Student: What surface does this binder cover on its target, a YadA-like family protein?

Tutor: A face of beta strands, where hydrophobic and aromatic side chains lie among small glycines and alanines. The 82-residue, three-helix minibinder meets it mainly through helices 2 and 3.

Student: Here is the target, possibly just one domain: MNPDLTVNSVTTNELKAGPVTINQGGIDAGNTTIQNVAPGKKGTDAVNVDQLNQKIGDVNSNVNKVDNNARAGVAQALATAGLPQAYLPGKSMLAIGGGHYRGETGYAVGFSSISDGGNWIIKGTASGNSRGHFGATAAVGYQW

And the starting binder: SNEAYRRAEELLEELRRAMEELAEKLSGNPEAKERIMGVLREAYRHLRRKYEEARANGEPVDEIIFNLSVLIWIVEEAAKSQ

Predicted structure:
Amino acid sequence: MNPDLTVNSVTTNELKAGPVTINQGGIDAGNTTIQNVAPGKKGTDAVNVDQLNQKIGDVNSNVNKVDNNARAGVAQALATAGLPQAYLPGKSMLAIGGGHYRGETGYAVGFSSISDGGNWIIKGTASGNSRGHFGATAAVGYQW
Amino acid sequence: SNEAYRRAEELLEELRRAMEELAEKLSGNPEAKERIMGVLREAYRHLRRKYEEARANGEPVDEIIFNLSVLIWIVEEAAKSQ
Repeated sequence: MNPDLTVNSVTTNELKAGPVTINQGGIDAGNTTIQNVAPGKKGTDAVNVDQLNQKIGDVNSNVNKVDNNARAGVAQALATAGLPQAYLPGKSMLAIGGGHYRGETGYAVGFSSISDGGNWIIKGTASGNSRGHFGATAAVGYQW
Repeated sequence: SNEAYRRAEELLEELRRAMEELAEKLSGNPEAKERIMGVLREAYRHLRRKYEEARANGEPVDEIIFNLSVLIWIVEEAAKSQ
């Protein structure tokens, strides 16, 4: 008697192999692992643990990059916000500033000028950070 | 485009010249000159590096041109106000 069954097909309502059941409702793995799953390629393929771990690693790497860039941007903005400006009528100021935020560094330079009458202020700034980003602002104000 | 890259290169050279003029105007205060020009040189090197990277990769330089234009204005206005 051959213990192995070799057939072209099987049609049944339910297939049981120990704790594993296959029927119209799908596959119940019976709290066992499905081993040797090839890496999925199409949207309806199963995903294996190695694929999931790799994707999680990629996401974590991207999140760290975004966090580092965001922190560097804040340091840069702090440097810009801390720049003094001209405050006397008819005077101009060239200023530099630095900033630090959560391990990241920013720097800024600015120029500002107040009209002789004291009502109009113009200001321009340029800034950079430790991650290699650069920014600039221009502003005008009126005071009375 | 090649026209935009040429414009960015022209602005980088213009910035360099404006920085030289400002440095001359600040010669009467060596400590201020050192600190201010140190920040400006770092900004110049950064913008030059970003331009070279963008040109090598065929990337747009519109943001670099804007940043250069503002920085040039800052440096030139400061030099005129000395």

How are swaps judged?

Tutor: All structures and outcomes are computed predictions, with nothing measured in a lab. Each round alters the reference, the best binder so far, and only improvements carry forward.

Student: Binder I74, on helix 3, rests against target F111, G124, T125 and A126. Would you expect I74E to loosen the hold?

Tutor: Yes, the predicted hold loosens greatly, and the binder cannot be placed reliably. Burying a charge on this largely nonpolar patch is probably costly.

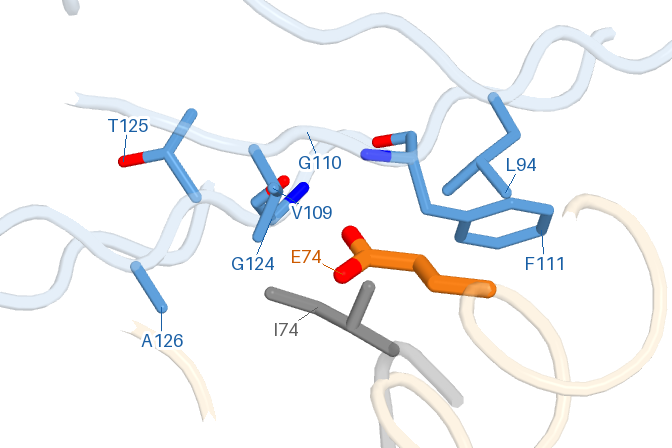
I74E near target F111, G124 and A126, with the old side chain gray, the new one orange and target residues blue. Throughout, dashed lines are the polar contacts of just the one model drawn; the discussion ignores those that don't recur across predictions.

Student: V39, on helix 2, touches target I96 and Y107. How does V39A fare?

Tutor: Worse, with no dependable binding arrangement predicted. Alanine may be too short to cover those side chains.

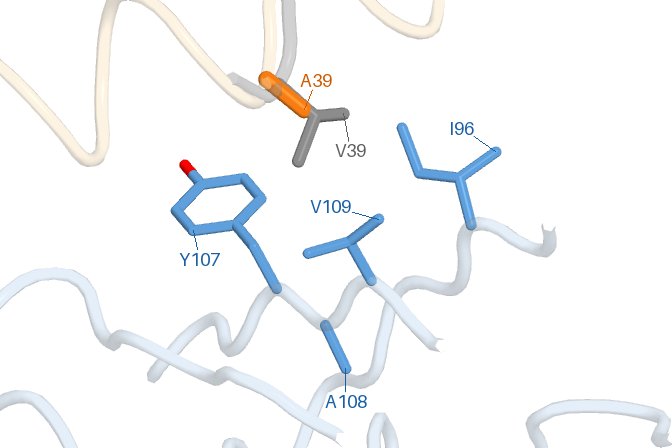
V39A beside target I96 and Y107.

Student: Neighbouring L40 meets target V109. Before I order L40V, does it hurt binding?

Tutor: Yes, predicted binding suffers, and the binder's placement becomes uncertain. Valine has less reach and suits helices less well, and either could matter.

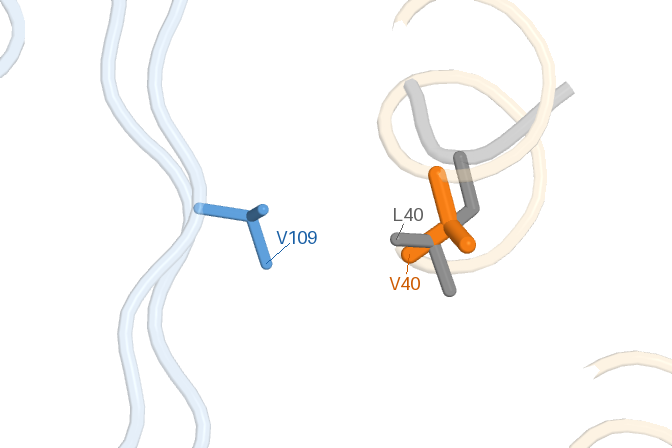
L40V beside target V109.

Student: A43, on helix 2, contacts target F134. Is binding preserved, improved or reduced after A43L?

Tutor: Improved in the prediction, so A43L enters the reference. Leucine reaches target Y107, A126 and S127 as well as F134, probably filling space that alanine leaves empty. Meanwhile, binder L71 shifts from target A126 to F134, and binder V39 loses target Y107.

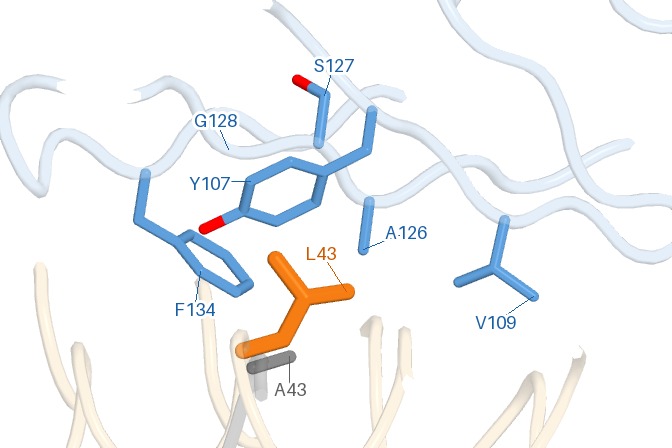
A43L among target Y107, A126, S127 and F134.

Student: Besides those L43 contacts, helix 3 puts L71 against target F134 and E77 against target F111. Would L43M+L71Q+E77D loosen the hold?

Tutor: Yes, the modelled hold is far weaker, and no credible complex emerges. Polar glutamine might suit the aromatic surface poorly, but the blame cannot be assigned to any one swap.

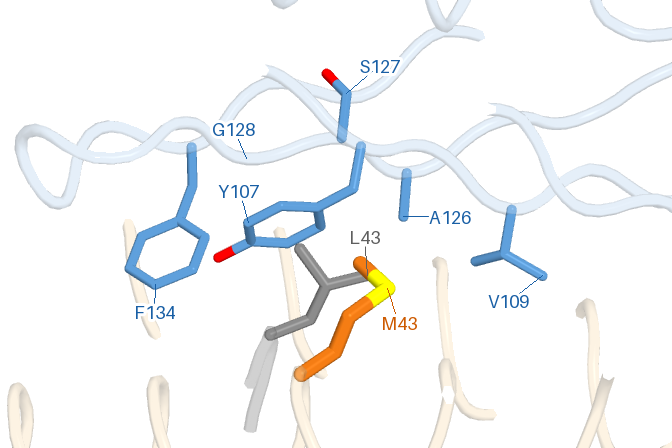
L43M among target Y107, A126 and F134.

Student: L47, on helix 2, leans on target F134. How does L47F compare with the reference?

Tutor: Far worse, with no trustworthy placement predicted. The rigid ring may be hard to accommodate among these particular neighbours, though there are no contacts to confirm that.

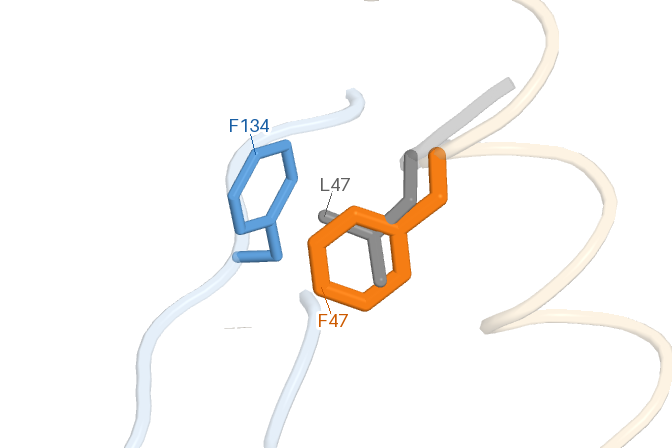
L47F beside target F134.

Student: H46, on helix 2, now hydrogen-bonds to target Y107 and touches G132. Does H46L hurt binding?

Tutor: No, it is predicted to help, and joins A43L in the reference. Leucine gives up the hydrogen bond but keeps target G132, while binder L43 gains target V109. Better nonpolar packing may outweigh the lost bond.

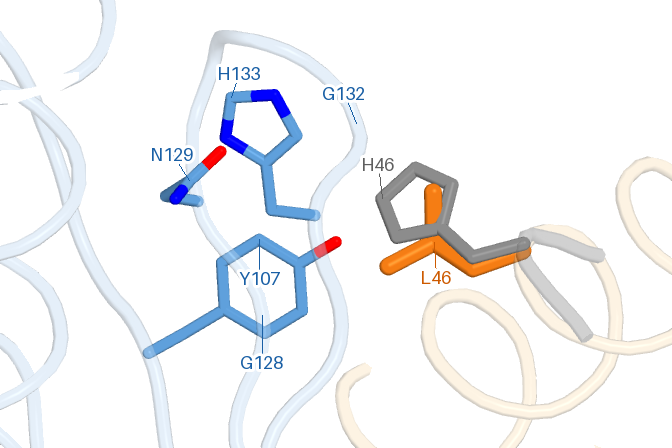
H46L near target Y107 and G132.

Student: I74 now covers target V109, F111, G124, T125 and A126. Does I74F preserve, improve or reduce binding?

Tutor: It sharply reduces predicted binding. The ring adds target G110 but loses A126, and binder L43, V70 and W73 lose target V109, A136 and F111, respectively, despite gains elsewhere. Taken with I74E, this suggests the site needs both nonpolar character and isoleucine's shape.

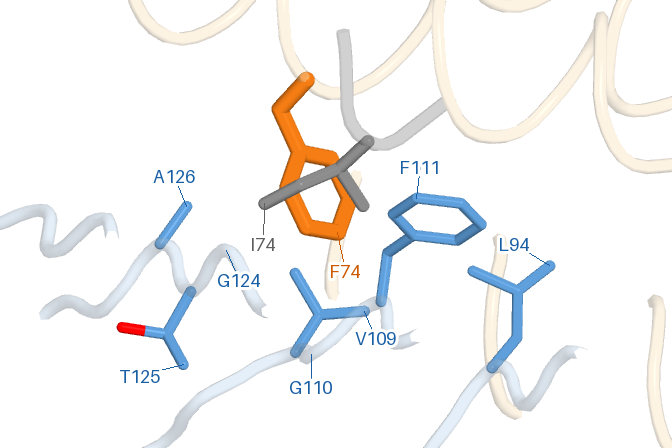
I74F near target V109, G110, F111 and A126.

Student: R35, on helix 2, only grazes target I96. Would R35K loosen the hold?

Tutor: No, the expected hold is about the same, so the reference stays. Lysine also just brushes target I96 and keeps the positive charge, so probably little changes.

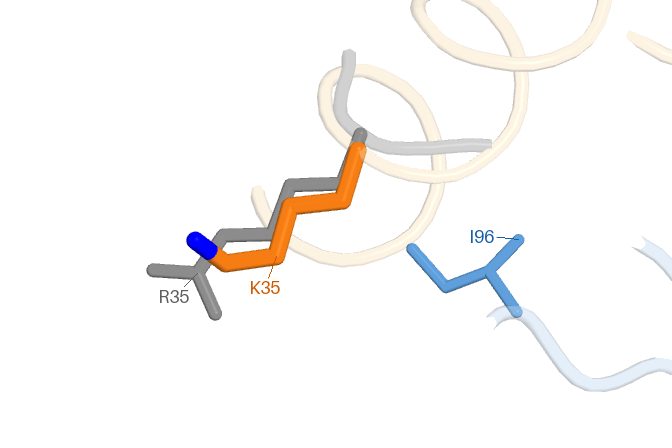
R35K beside target I96.

Student: S81, at the end of helix 3, touches target F111. How does S81A fare?

Tutor: About equally in the prediction, and it is not kept. Alanine maintains the contact, suggesting the hydroxyl contributes little.

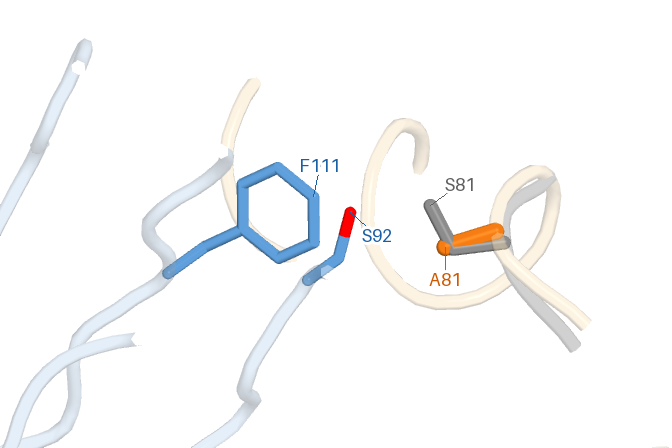
S81A near target S92 and F111.

Student: I36, on helix 2, sits against target L94 and I96. Before I order I36V, does it hurt?

Tutor: No, it is computed to be essentially neutral, so I36 stays. Valine keeps target L94 and loses I96, a contact that seems dispensable here.

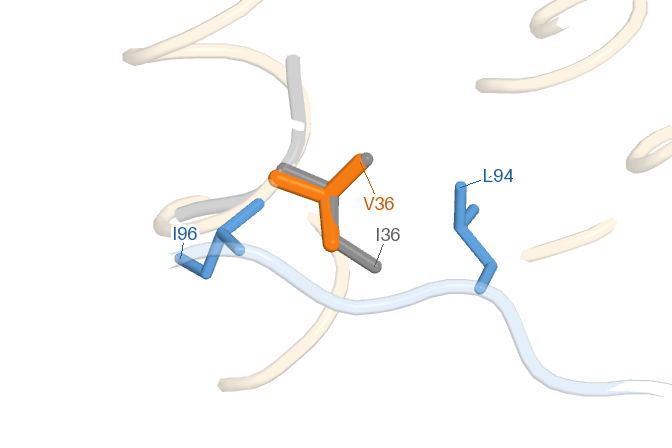
I36V beside target L94 and I96.

Student: On helix 3, V70, L71 and E77 meet target A136, F134 and F111, respectively. Is binding preserved, improved or reduced after V70S+L71F+E77F?

Tutor: Greatly reduced, by the prediction. F71 adds target A126 and F77 adds target I122, but S70 scarcely reaches target A136, and binder W73 loses target F111 and I122. The new rings may displace tryptophan while serine thins the packing, but these effects cannot be separated.

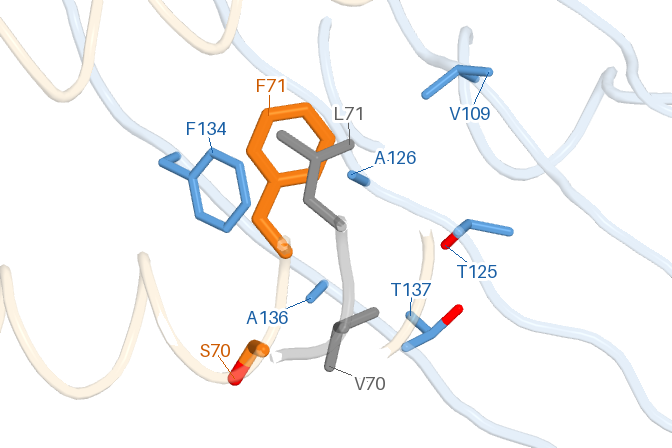
L71F and V70S near target A126, F134 and A136.

Student: Would L71M alone, at that contact with target F134, loosen the hold?

Tutor: No, the modelled hold barely changes, and leucine stays. Methionine keeps target F134 and seems an adequate nonpolar substitute, although binder I74 loses target A126.

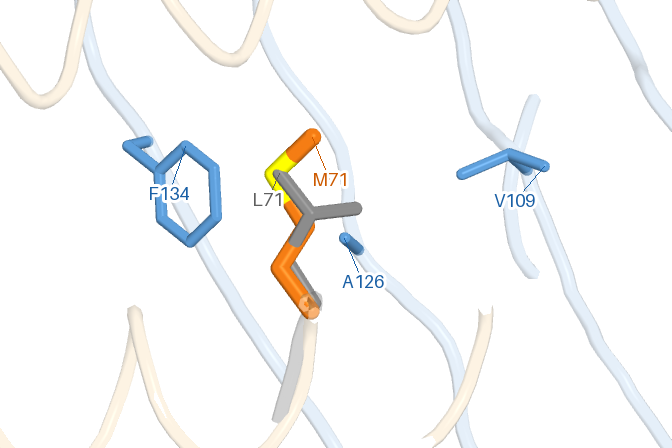
L71M near target A126 and F134.

Student: R16, on helix 1, has no lasting target contact. L43 touches target Y107, V109, A126, S127 and F134, and L46 touches target G132. How does R16A+L43A+L46Q fare?

Tutor: Far worse in the prediction. Q46 keeps target G132 and hydrogen-bonds to Y107 and the N129 backbone, yet A43 merely skims target Y107 and F134. Given the earlier A43L result, losing that leucine probably contributes, though the other swaps may too.

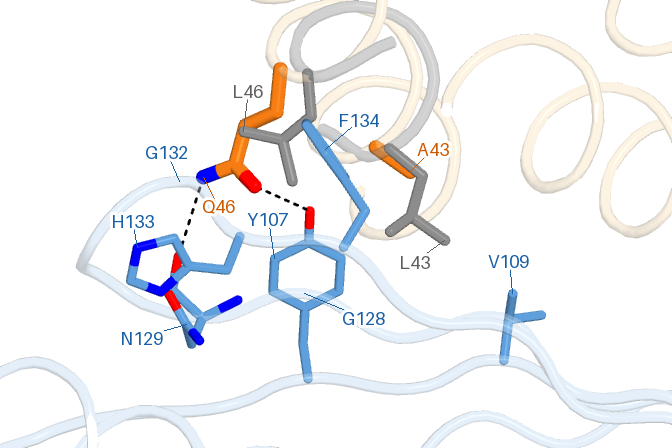
L46Q and L43A near target Y107, N129, G132 and F134.

Student: N67, on helix 3, lies against target F134. Does N67S hurt binding?

Tutor: Yes, predicted binding suffers. Serine still touches target F134, so the contacts do not explain the loss.

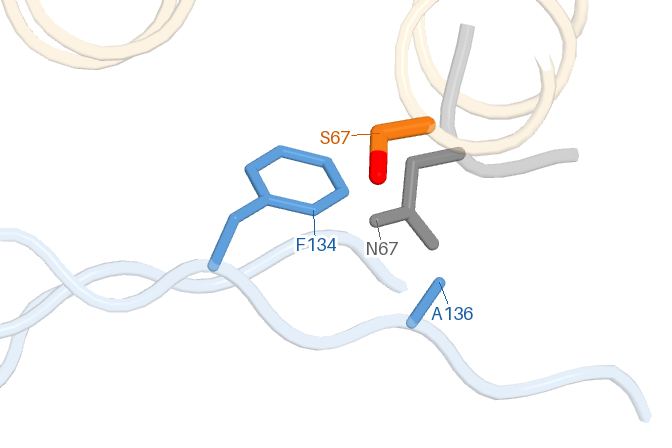
N67S near target F134 and A136.

Student: E42, on helix 2, touches target Y107, while L47 meets target F134 and V70 meets target A136. Is binding preserved, improved or reduced after E42K+L47F+V70I?

Tutor: Predicted binding improves, and all three enter the reference. Each position keeps its partner. Binder K50, E63 and I64 also gain contact with target F134, while binder L43 loses it. Repacking around that ring may explain the gain, but no single swap earns the credit. L47F alone fares badly in the earlier reference, so its effect apparently depends on its companions, on H46L, or both.

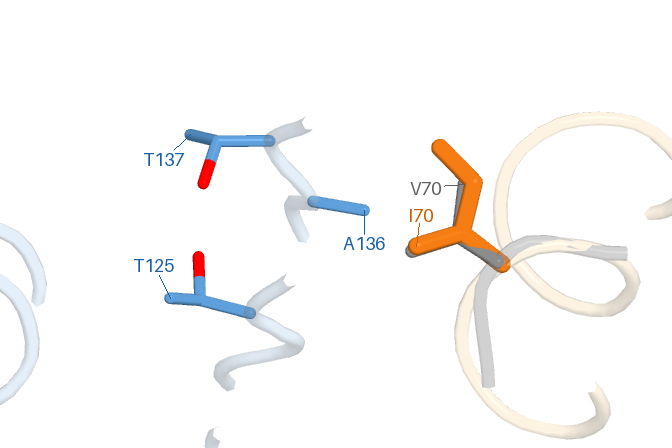
V70I near target T125, A136 and T137.

Student: Which design comes out best overall?

Tutor: E42K+A43L+H46L+L47F+V70I, which has a confidently modelled interface and is predicted to bind far better than the start.

Its sequence is: SNEAYRRAEELLEELRRAMEELAEKLSGNPEAKERIMGVLRKLYRLFRRKYEEARANGEPVDEIIFNLSILIWIVEEAAKSQ

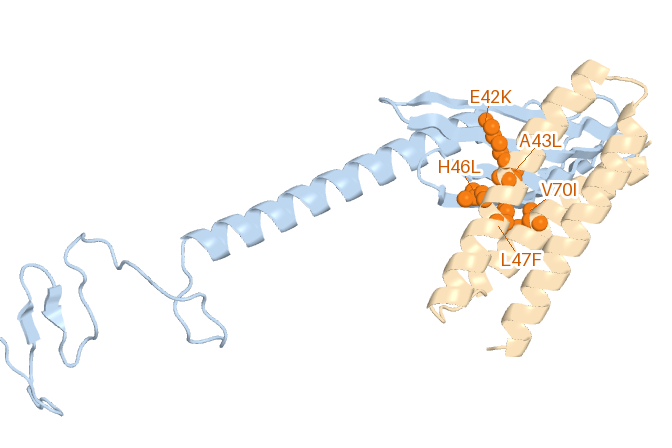
The final complex, with the target pale blue, the binder pale orange and side chains that differ from the start as orange spheres.

Student: So what does this target want from a binder?

Tutor: The predictions favor closely fitted nonpolar side chains across its strands. On helix 2, that means leucine at 43 over target Y107, V109, A126 and S127, and leucine at 46 by target G132, with binder V39 and L40 left at full size. On helix 3, they favor isoleucine at 74, spanning target V109, F111 and G124 through A126, and asparagine over serine at 67. Binder W73 covers target F111, I122 and G124, though it is never swapped.

Binder K42, F47 and I70 are supported only as a set, in a design that surrounds target F134. Positions 35, 36, 71 and 81 tolerate conservative swaps. The predictions argue against a negative charge or an aromatic ring at 74, against trimming 39, 40, 43 or 67, and against relying on new hydrogen bonds to make up for lost packing.